Shaping an antibody Fv against a Nocardia Mrr domain protein

Target sequence: MAEKGKRFERAERARWDADGFRPKGTRAGYERDAGDNHIAPRVIQQCKHTKDYRFTQWLDELAEQMTEAGAEVGILTVKRSLPGKPPLILDVIPRHVLVLLLEKSGYAPTGKGDQS

Starting antibody: VH: DVQLQESGPSLVKPSQTLSLTCSVTGDSITNRYWSWIRKFPGNRLEYMGYVTGFGTAFYNPSLKSRISITRDTSKNQYYLDLNSVTTEDTATYYCANYSGYYWGQGTLVTVSA VL: DIVLTQSPATLSVTPGNSVSLSCRASQSVGNILHWYQQKSHESPRLLIKAASTRLSGIPSRFSGSGSGTDFTLSINSVETEDFGMYFCQQESSSPETFGGGTKLEIK

Folding the sequences together gives this model.
């Protein structure tokens, strides 16, 4: 149980590293839970590897982890493994995180249509 | 279309609490992050803090424990409280979404005895 | 805190000429640097996101470049409506900070 979750956390760090990020596990010195992985400055990831989905609870926990870590962005990553099926990995983000990311990239609209 | 409007007193006495309201229309405040920014005389901008879509707030350490940013999702409003003000807090205060796409018109708050 | 130093403080230009505005960060901000314009009696207006991404509705004469610590906002063929203040902002590190601004004025 704890061993499976820790393995998933490490696998996720390795994947982010292969993509050119410099991910780190959560360090000692936090007073409370600050998430599983720090993907980039101010970006944390919480990993769940389980058959039972508790999205409301997990998103509430993610909000608290973001506060402790001082994180601007938090991502909930869920791995589902079912017998005889390929594993499924989902990144779950609230609507407001998705909007923020689109705005950061400059793809969000700046207002009502422009008439030049 | 997202629109923001600041409201509150234009004059506050030293040592009191400056309280401002940002009213948001055109989107639910739960769908975005929201900020307070102020512009001092002399055109210096200071980022004061923001509140996430979860309702969690983050503050500029320069304001330490004097600042509070809260929201009321039922009124679609978010708030700034700045305690123990001095004349150095005289500025134009802006509300804006965190990413800077939408801004209020700004409200001048003067701190004077 | 990350300090953003903008230069020059004031830039006088005749309409039709091109200008470049500098923003230097005290430490690397990657490309997480943004440019705002603020005209007299108006709120700031976001022009450029992430060093070089021009927002919809922003004229093509505006462009941004740079990464790390050195950033430039370029205005090709300045028009009369471009005069005002220009600020850079970083979001790489908390607290978010602004530069001191460059005033673009008519020569």
């Amino acid at each position: 149980m704890a061993e499976k979750g820790k393995r998933f956390e490490r696998a996720e760090r390795a994947r982010w590293d292969a993509d050119g990020f410099r991910p780190k596990g959560t360090r000692a010195g936090y007073e409370r839970d600050a998430g599983d992985n720090h993907i980039a400055p101010r970006v944390i990831q919480q990993c769940k590897h389980t058959k039972d989905y508790r999205f409301t609870q997990w998103l509430d926990e993610l909000a608290e982890q973001m506060t402790e870590a001082g994180a601007e962005v938090g991502i909930l990553t869920v791995k589902r493994s079912l017998p005889g099926k390929p594993p499924l990995i989902l990144d779950v983000i609230p609507r407001h995180v998705l909007v923020l990311l689109l705005e950061k990239s400059g793809y969000a609209p700046t207002g009502k249509g422009d008439q030049s | 279309d997202v629109q923001l409007q600041e409201s509150g007193p234009s004059l506050v006495k030293p040592s009191q609490t400056l309280s401002l309201t940002c009213s948001v229309t055109g989107d639910s405040i739960t769908n975005r992050y929201w900020s307070w920014i102020r512009k001092f005389p002399g055109n210096r901008l200071e980022y004061m803090g923001y509140v996430t879509g979860f309702g969690t707030a983050f503050y500029n350490p320069s304001l330490k424990s004097r600042i509070s940013i809260t929201r009321d999702t039922s009124k679609n409003q978010y708030y700034l409280d700045l305690n123990s003000v001095t004349t150095e807090d005289t500025a134009t205060y802006y509300c804006a979404n965190y990413s800077g796409y939408y801004w209020g018109q700004g409200t001048l708050v003067t701190v004077s005895a | 805190d990350i300090v953003l130093t903008q230069s020059p403080a004031t830039l006088s230009v005749t309409p039709g000429n091109s200008v470049s505005l500098s923003c230097r960060a005290s430490q690397s901000v990657g490309n997480i640097l943004h440019w705002y314009q603020q005209k007299s009696h108006e709120s700031p207006r976001l022009l450029i996101k992430a060093a070089s991404t021009r927002l919809s509705g922003i004229p093509s004469r505006f462009s941004g470049s740079g990464s790390g610590t050195d950033f430039t906002l370029s205005i090709n063929s300045v028009e009369t409506e471009d005069f005002g203040m220009y600020f850079c902002q970083q979001e790489s590190s908390s607290p978010e900070t602004f530069g001191g601004g460059t005033k673009l004025e008519i020569k």

The target is a type IV restriction endonuclease Mrr domain-containing protein from Nocardia, possibly just one domain of it. The site combines helical residues around A63–T67 and R95–K104 with loop residues at R42, G70–E72 and P109 onward.

Antibody residues are marked HC (heavy chain) or LC (light chain), and unmarked residues belong to the target. Numbering is sequential along each chain. All structures and binding effects here are computed, and none is measured. Each trial modifies the incumbent, the best design so far, and is compared with it.

Trial 1. HC R32 lies against V99 and forms a salt bridge with E103, while LC L55 rests on T110. What does HC R32N/LC L55A do?

Prediction: The variant is a poorer predicted binder. It cannot be placed reliably on the target, so loss of the charge pair is only a possible cause.

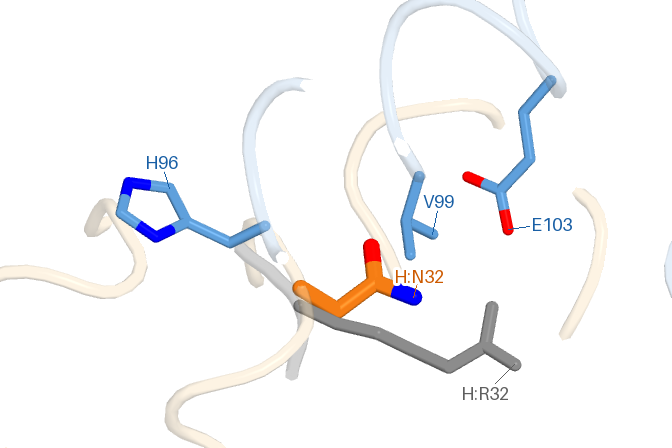
HC R32N with H96, V99 and E103, showing the old side chain in gray, the new one in orange and target residues in blue. In every panel, a dashed line is a polar contact in that particular model; the text goes by what most predictions agree on, which may be fewer bonds.

Trial 2. HC N31 grazes R95, H96 and V99, HC F54 covers A63, M66, P94 and H96, and HC A57 has no stable partner. How does HC N31Y/F54T/A57R fare?

Prediction: It scores above the start and becomes the incumbent. HC Y31 leans on R95, HC T54 retains H96, and HC R57 pairs with E64 while contacting T67. The new salt bridge may help, though the substitutions are not tested separately.

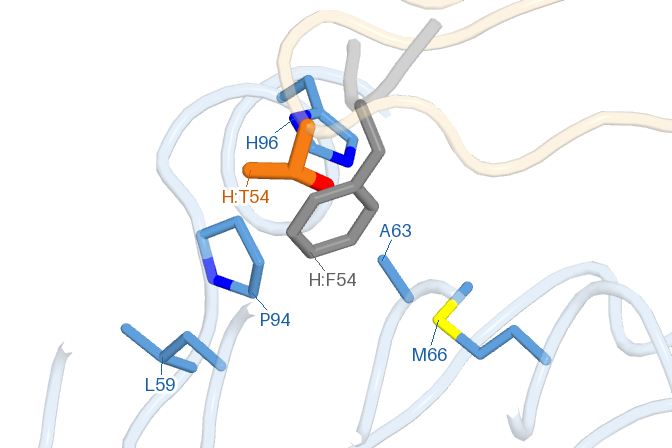
HC F54T with A63, M66, P94 and H96.

Trial 3. HC F58 skims R42, HC Y101 lies against E103, and LC S94 contacts R42. What follows from HC F58S/HC Y101N/LC S94G?

Prediction: The predicted effect is neutral, and the incumbent stays. HC S58 has no lasting contact and the other two make only faint ones, suggesting that these side chains contribute little here.

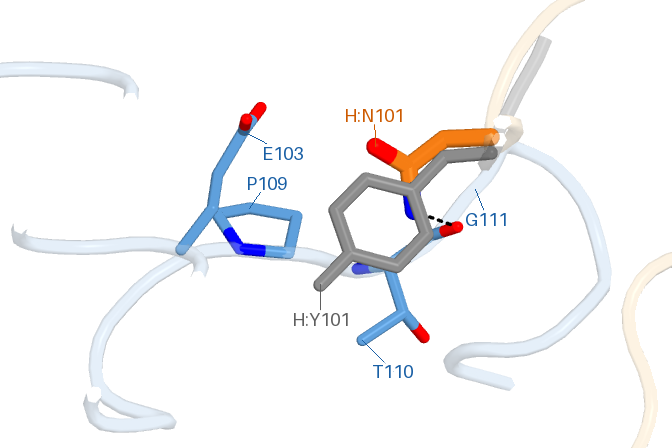
HC Y101N with E103, P109, T110 and G111.

Trial 4. HC R32 engages V99 and E103, and HC F58 sits at the edge of R42. What about HC R32H/F58D?

Prediction: The pair is expected to reduce affinity. HC D58 gains a salt bridge to R42, but HC H32 only brushes E103, the pose shifts, and HC Y98 loses its hydrogen bond to E72. Histidine, shorter and mostly neutral, probably cannot replace arginine opposite a carboxylate.

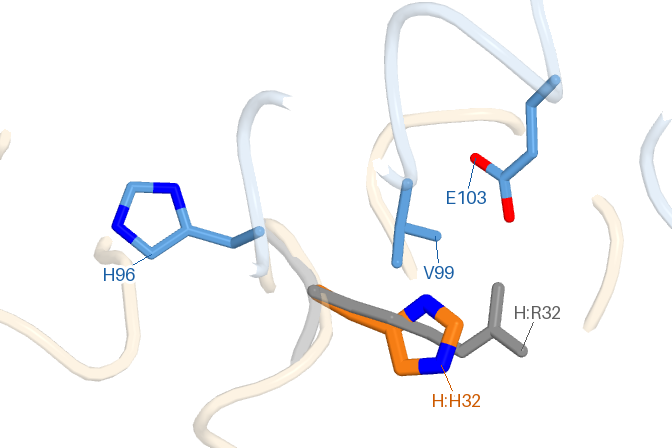
HC R32H with H96, V99 and E103.

Trial 5. HC Y101 contacts E103, and LC S56 contacts D114. What happens when HC Y101F/LC S56V removes both hydroxyls?

Prediction: The design scores below the incumbent. HC F101 meets E103 and A108, and LC V56 meets T110. Farther away, HC Y31 releases R95 and HC T52 releases H96, but the local contacts offer no clear explanation.

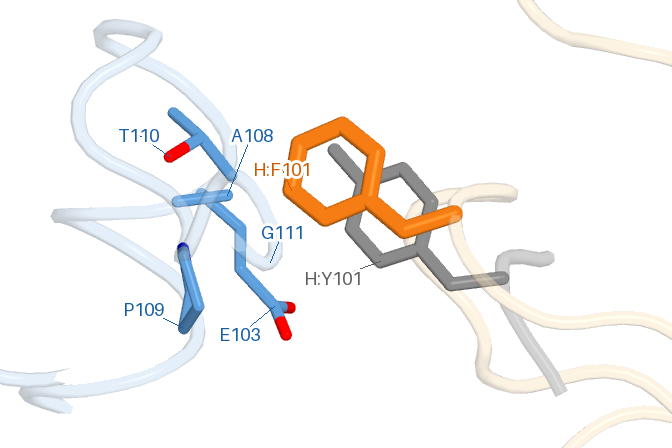
HC Y101F with E103, A108 and T110.

Trial 6. HC T52 hydrogen-bonds to H96, while HC T56 bonds to the A63 backbone and touches M66. What does HC T52G/T56V bring?

Prediction: The predicted effect is positive, and both substitutions are carried forward. HC V56 nestles against A63 and M66, HC G52 scarcely reaches H96, and HC T54 now hydrogen-bonds to that histidine. HC Y50 also bonds to R42. Valine plausibly suits the nonpolar patch, while glycine may let the loop settle.

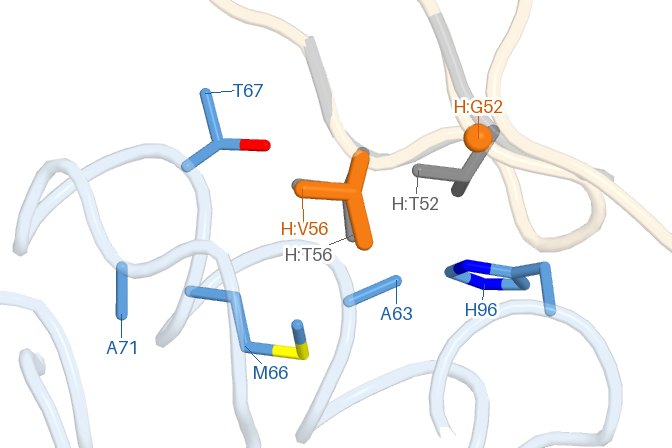
HC T52G/T56V with A63, M66, T67 and H96.

Trial 7. HC Y33 hydrogen-bonds to the E72 backbone and lies against H96 and L100. HC Y101 contacts E103 and T110. How does HC Y33S/Y101S compare?

Prediction: It is a far poorer predicted binder. HC S33 bonds to H96 but gives up E72 and L100, and HC S101 disengages. Since HC position 101 tolerates a smaller residue in trial 3, losing the HC Y33 ring is the likelier cause.

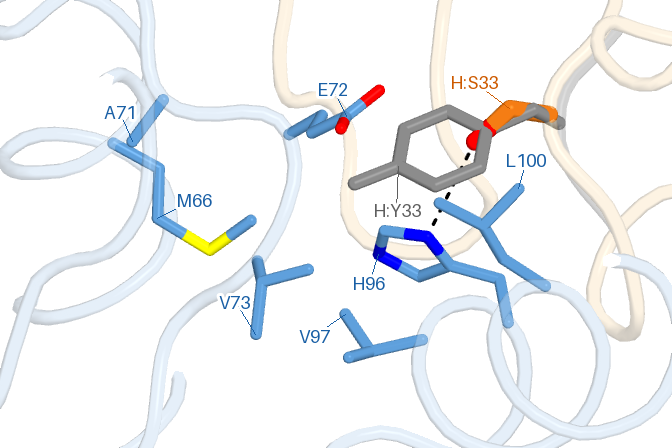
HC Y33S with E72, H96 and L100.

Trial 8. HC Y33 spans E72, H96 and L100, HC G55 grazes T67, and LC L55 rests on T110. What comes of HC Y33N/HC G55S/LC L55I?

Prediction: The variant scores far below the incumbent. No dependable pose emerges, so the idea that asparagine is too short to replace the tyrosine remains a conjecture.

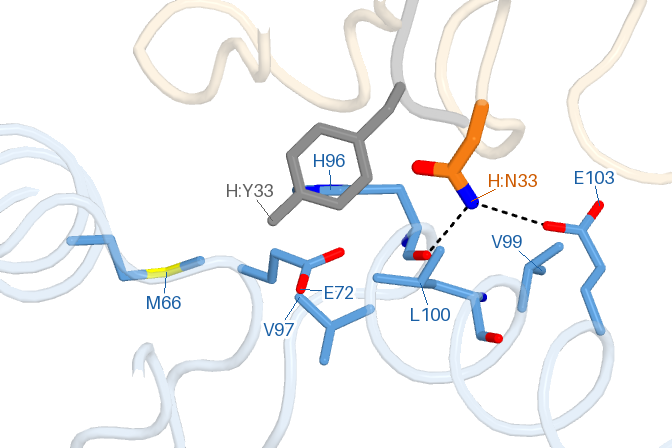
HC Y33N with E72, H96 and L100.

Trial 9. HC Y31 leans on R95, and LC L55 on T110. What is the effect of HC Y31D/LC L55V?

Prediction: The predicted effect is negative. HC D31 makes a salt bridge with R95, but LC V55 hardly reaches T110. The new charge pair may not repay the loss of the aromatic ring and leucine's longer reach.

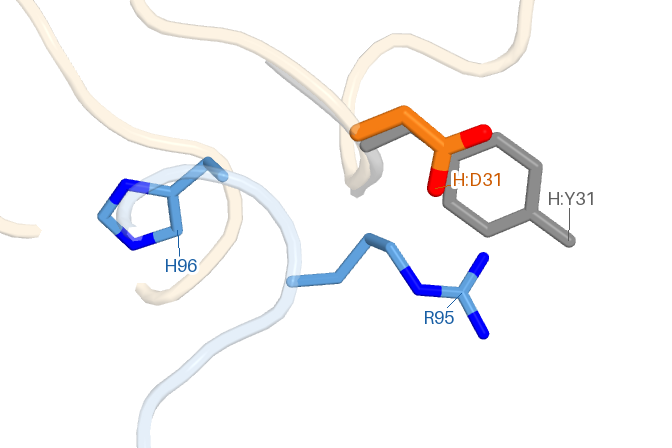
HC Y31D with R95 and H96.

Trial 10. HC N97 brushes E103, HC Y98 bonds to E72 and contacts L100, and LC R54 has no regular partner. Where does HC N97F/HC Y98S/LC R54Y land?

Prediction: It scores below the incumbent. HC S98 loses both partners, while HC F97 and LC Y54 only skim E103 and T110, respectively. Rings added at the margins apparently cannot make up for one removed beside L100.

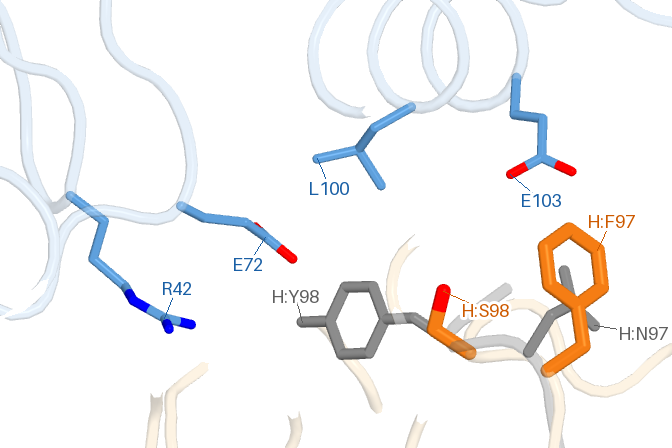
HC N97F/Y98S with R42, E72, L100 and E103.

Trial 11. With HC Y33 against E72, H96 and L100, and LC L55 against T110, what does HC Y33Q/LC L55Y do?

Prediction: These substitutions are expected to reduce affinity. HC Q33 hydrogen-bonds to H96 and keeps L100 but misses E72, and LC Y55 trades T110 for a slight touch on P109. Glutamine seems to do only part of tyrosine's job.

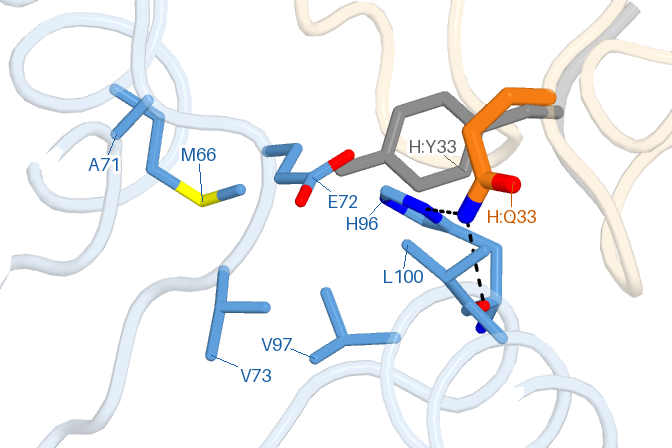
HC Y33Q with E72, H96 and L100.

Trial 12. HC R32 and HC S99 both engage E103, HC Y98 meets E72 and L100, and LC L55 meets T110. What about HC R32N/HC Y98W/HC S99A/LC L55Y?

Prediction: The predicted effect is strongly negative. Without a trustworthy pose, the new contacts are unknown, though removing two polar partners of E103 is a plausible cost.

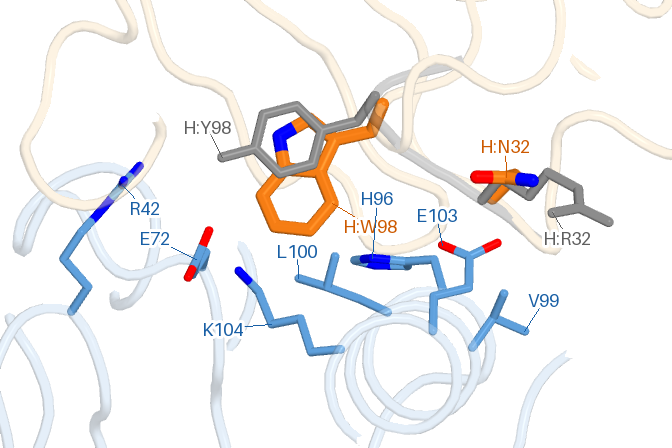
HC R32N/Y98W, laid onto the incumbent's pose, with E72, L100 and E103.

Trial 13. HC Y31 contacts R95, HC T54 touches P94 and bonds to H96, and HC V56 covers A63 and M66. How does HC Y31D/T54D/V56P perform?

Prediction: This is a much poorer predicted binder. HC D31 pairs with R95 and HC P56 keeps the nonpolar patch, but HC D54 lacks the hydrogen bonds to H96. Partly burying a charge could be costly, as could constraining the loop with proline.

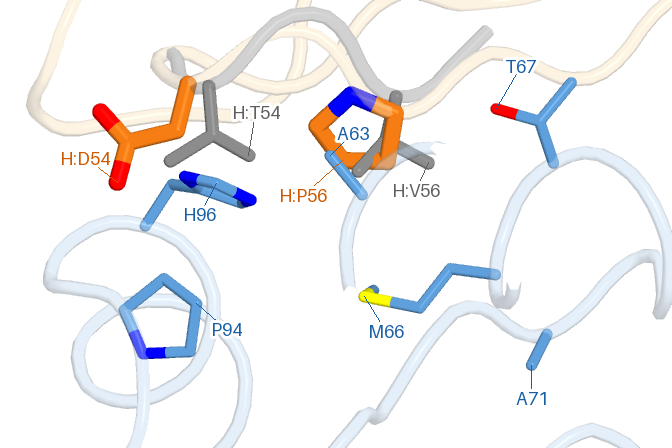
HC T54D/V56P with A63, M66, P94 and H96.

Trial 14. HC T30 grazes R95 and H96, HC Y50 bonds to R42, HC N97 brushes E103, and LC S56 has a backbone hydrogen bond with T110. What follows from HC T30I/HC Y50G/HC N97G/LC S56F?

Prediction: The combination scores below the incumbent. LC F56 finds K112 and G113, HC I30 only skims H96, and neither glycine holds a contact. HC Y98 also loses E72 and L100, perhaps because the removed side chains help position it.

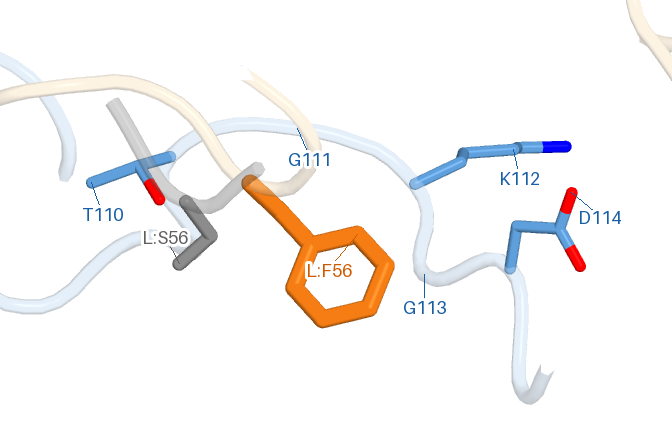
LC S56F with T110, K112 and G113.

Trial 15. HC T54 holds P94 and H96, HC R57 engages E64 and T67, LC S56 bonds to T110, and LC E96 lightly touches R42. What does HC T54W/HC R57H/LC S56L/LC E96D yield?

Prediction: Expected affinity is about unchanged, so the incumbent remains. HC W54 reaches L59 and D60, HC H57 keeps T67 but loses E64, LC L56 meets G113, and LC D96 forms a salt bridge with R42. Gains and losses may cancel.

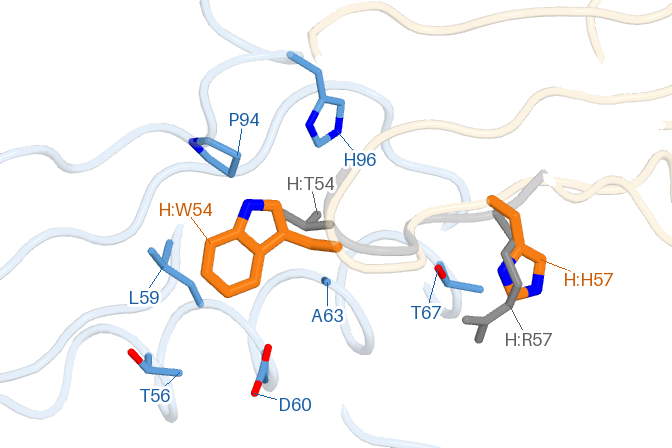
HC T54W/R57H with L59, D60, T67 and H96.

Trial 16. HC T30 grazes R95 and H96, HC Y31 contacts R95, HC F58 has no settled partner, and HC Y98 engages E72 and L100. How does HC T30Y/Y31N/F58I/Y98H fare?

Prediction: It is expected to enhance affinity and becomes the incumbent. HC Y30 and HC N31 both lie against R95, and HC I58 fits against G70 and A71. HC H98 only brushes E72 and L100, but HC Y50 gains a hydrogen bond to E72 and LC E91 a salt bridge to K104. Together these gains probably outweigh the lost tyrosine contacts.

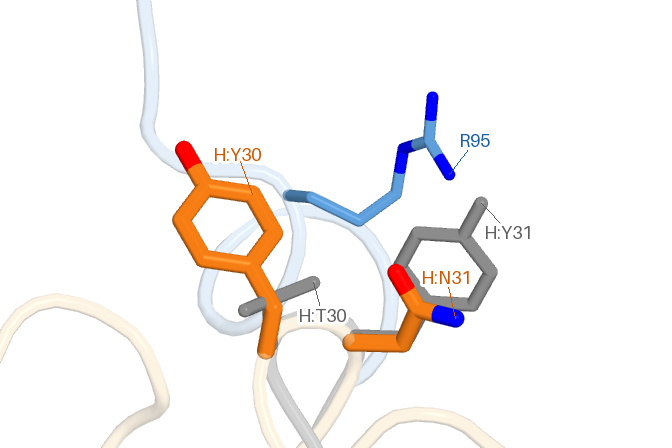
HC T30Y/Y31N with R95.

This design is the best overall and a far better predicted binder than the start, with an interface modelled at moderate confidence. It carries HC T30Y/T52G/F54T/T56V/A57R/F58I/Y98H, with HC N31 restored and the LC unchanged.

Final antibody: VH: DVQLQESGPSLVKPSQTLSLTCSVTGDSIYNRYWSWIRKFPGNRLEYMGYVGGTGVRIYNPSLKSRISITRDTSKNQYYLDLNSVTTEDTATYYCANHSGYYWGQGTLVTVSA VL: DIVLTQSPATLSVTPGNSVSLSCRASQSVGNILHWYQQKSHESPRLLIKAASTRLSGIPSRFSGSGSGTDFTLSINSVETEDFGMYFCQQESSSPETFGGGTKLEIK

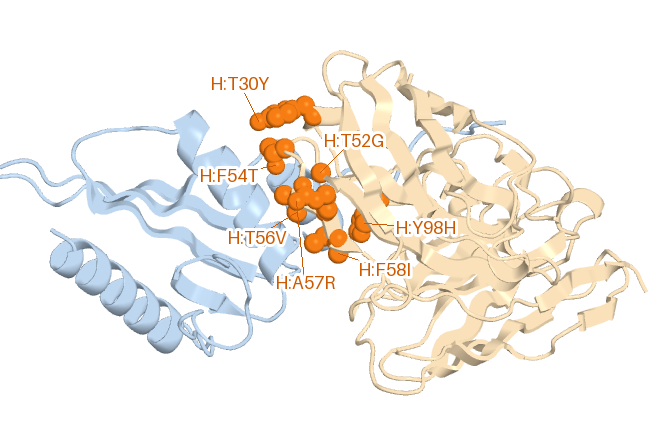
The final complex, with the target in pale blue, the antibody in pale orange and side chains that differ from the start as orange spheres.

The predictions favor an interface built around tyrosine at HC 33, spanning E72, H96 and L100, and arginine at HC 32, which joins HC S99 in engaging E103. Around these they favor an aromatic ring at HC 30 or 31 beside R95, glycine at HC 52, and a small hydrogen-bonding residue at HC 54 for H96. Branched nonpolar side chains at HC 56 and 58 suit A63/M66 and G70/A71, while arginine at HC 57 complements E64. Tyrosine at HC 50 serves R42 and E72, and leucine at LC 55 covers T110.

The predictions disfavor shrinking HC Y33, removing the charge of HC R32, replacing LC L55, or combining aspartate at HC 54 with proline at HC 56. An added salt bridge does not reliably offset contacts lost elsewhere. Because every trial changes several residues, these preferences are inferred from combinations.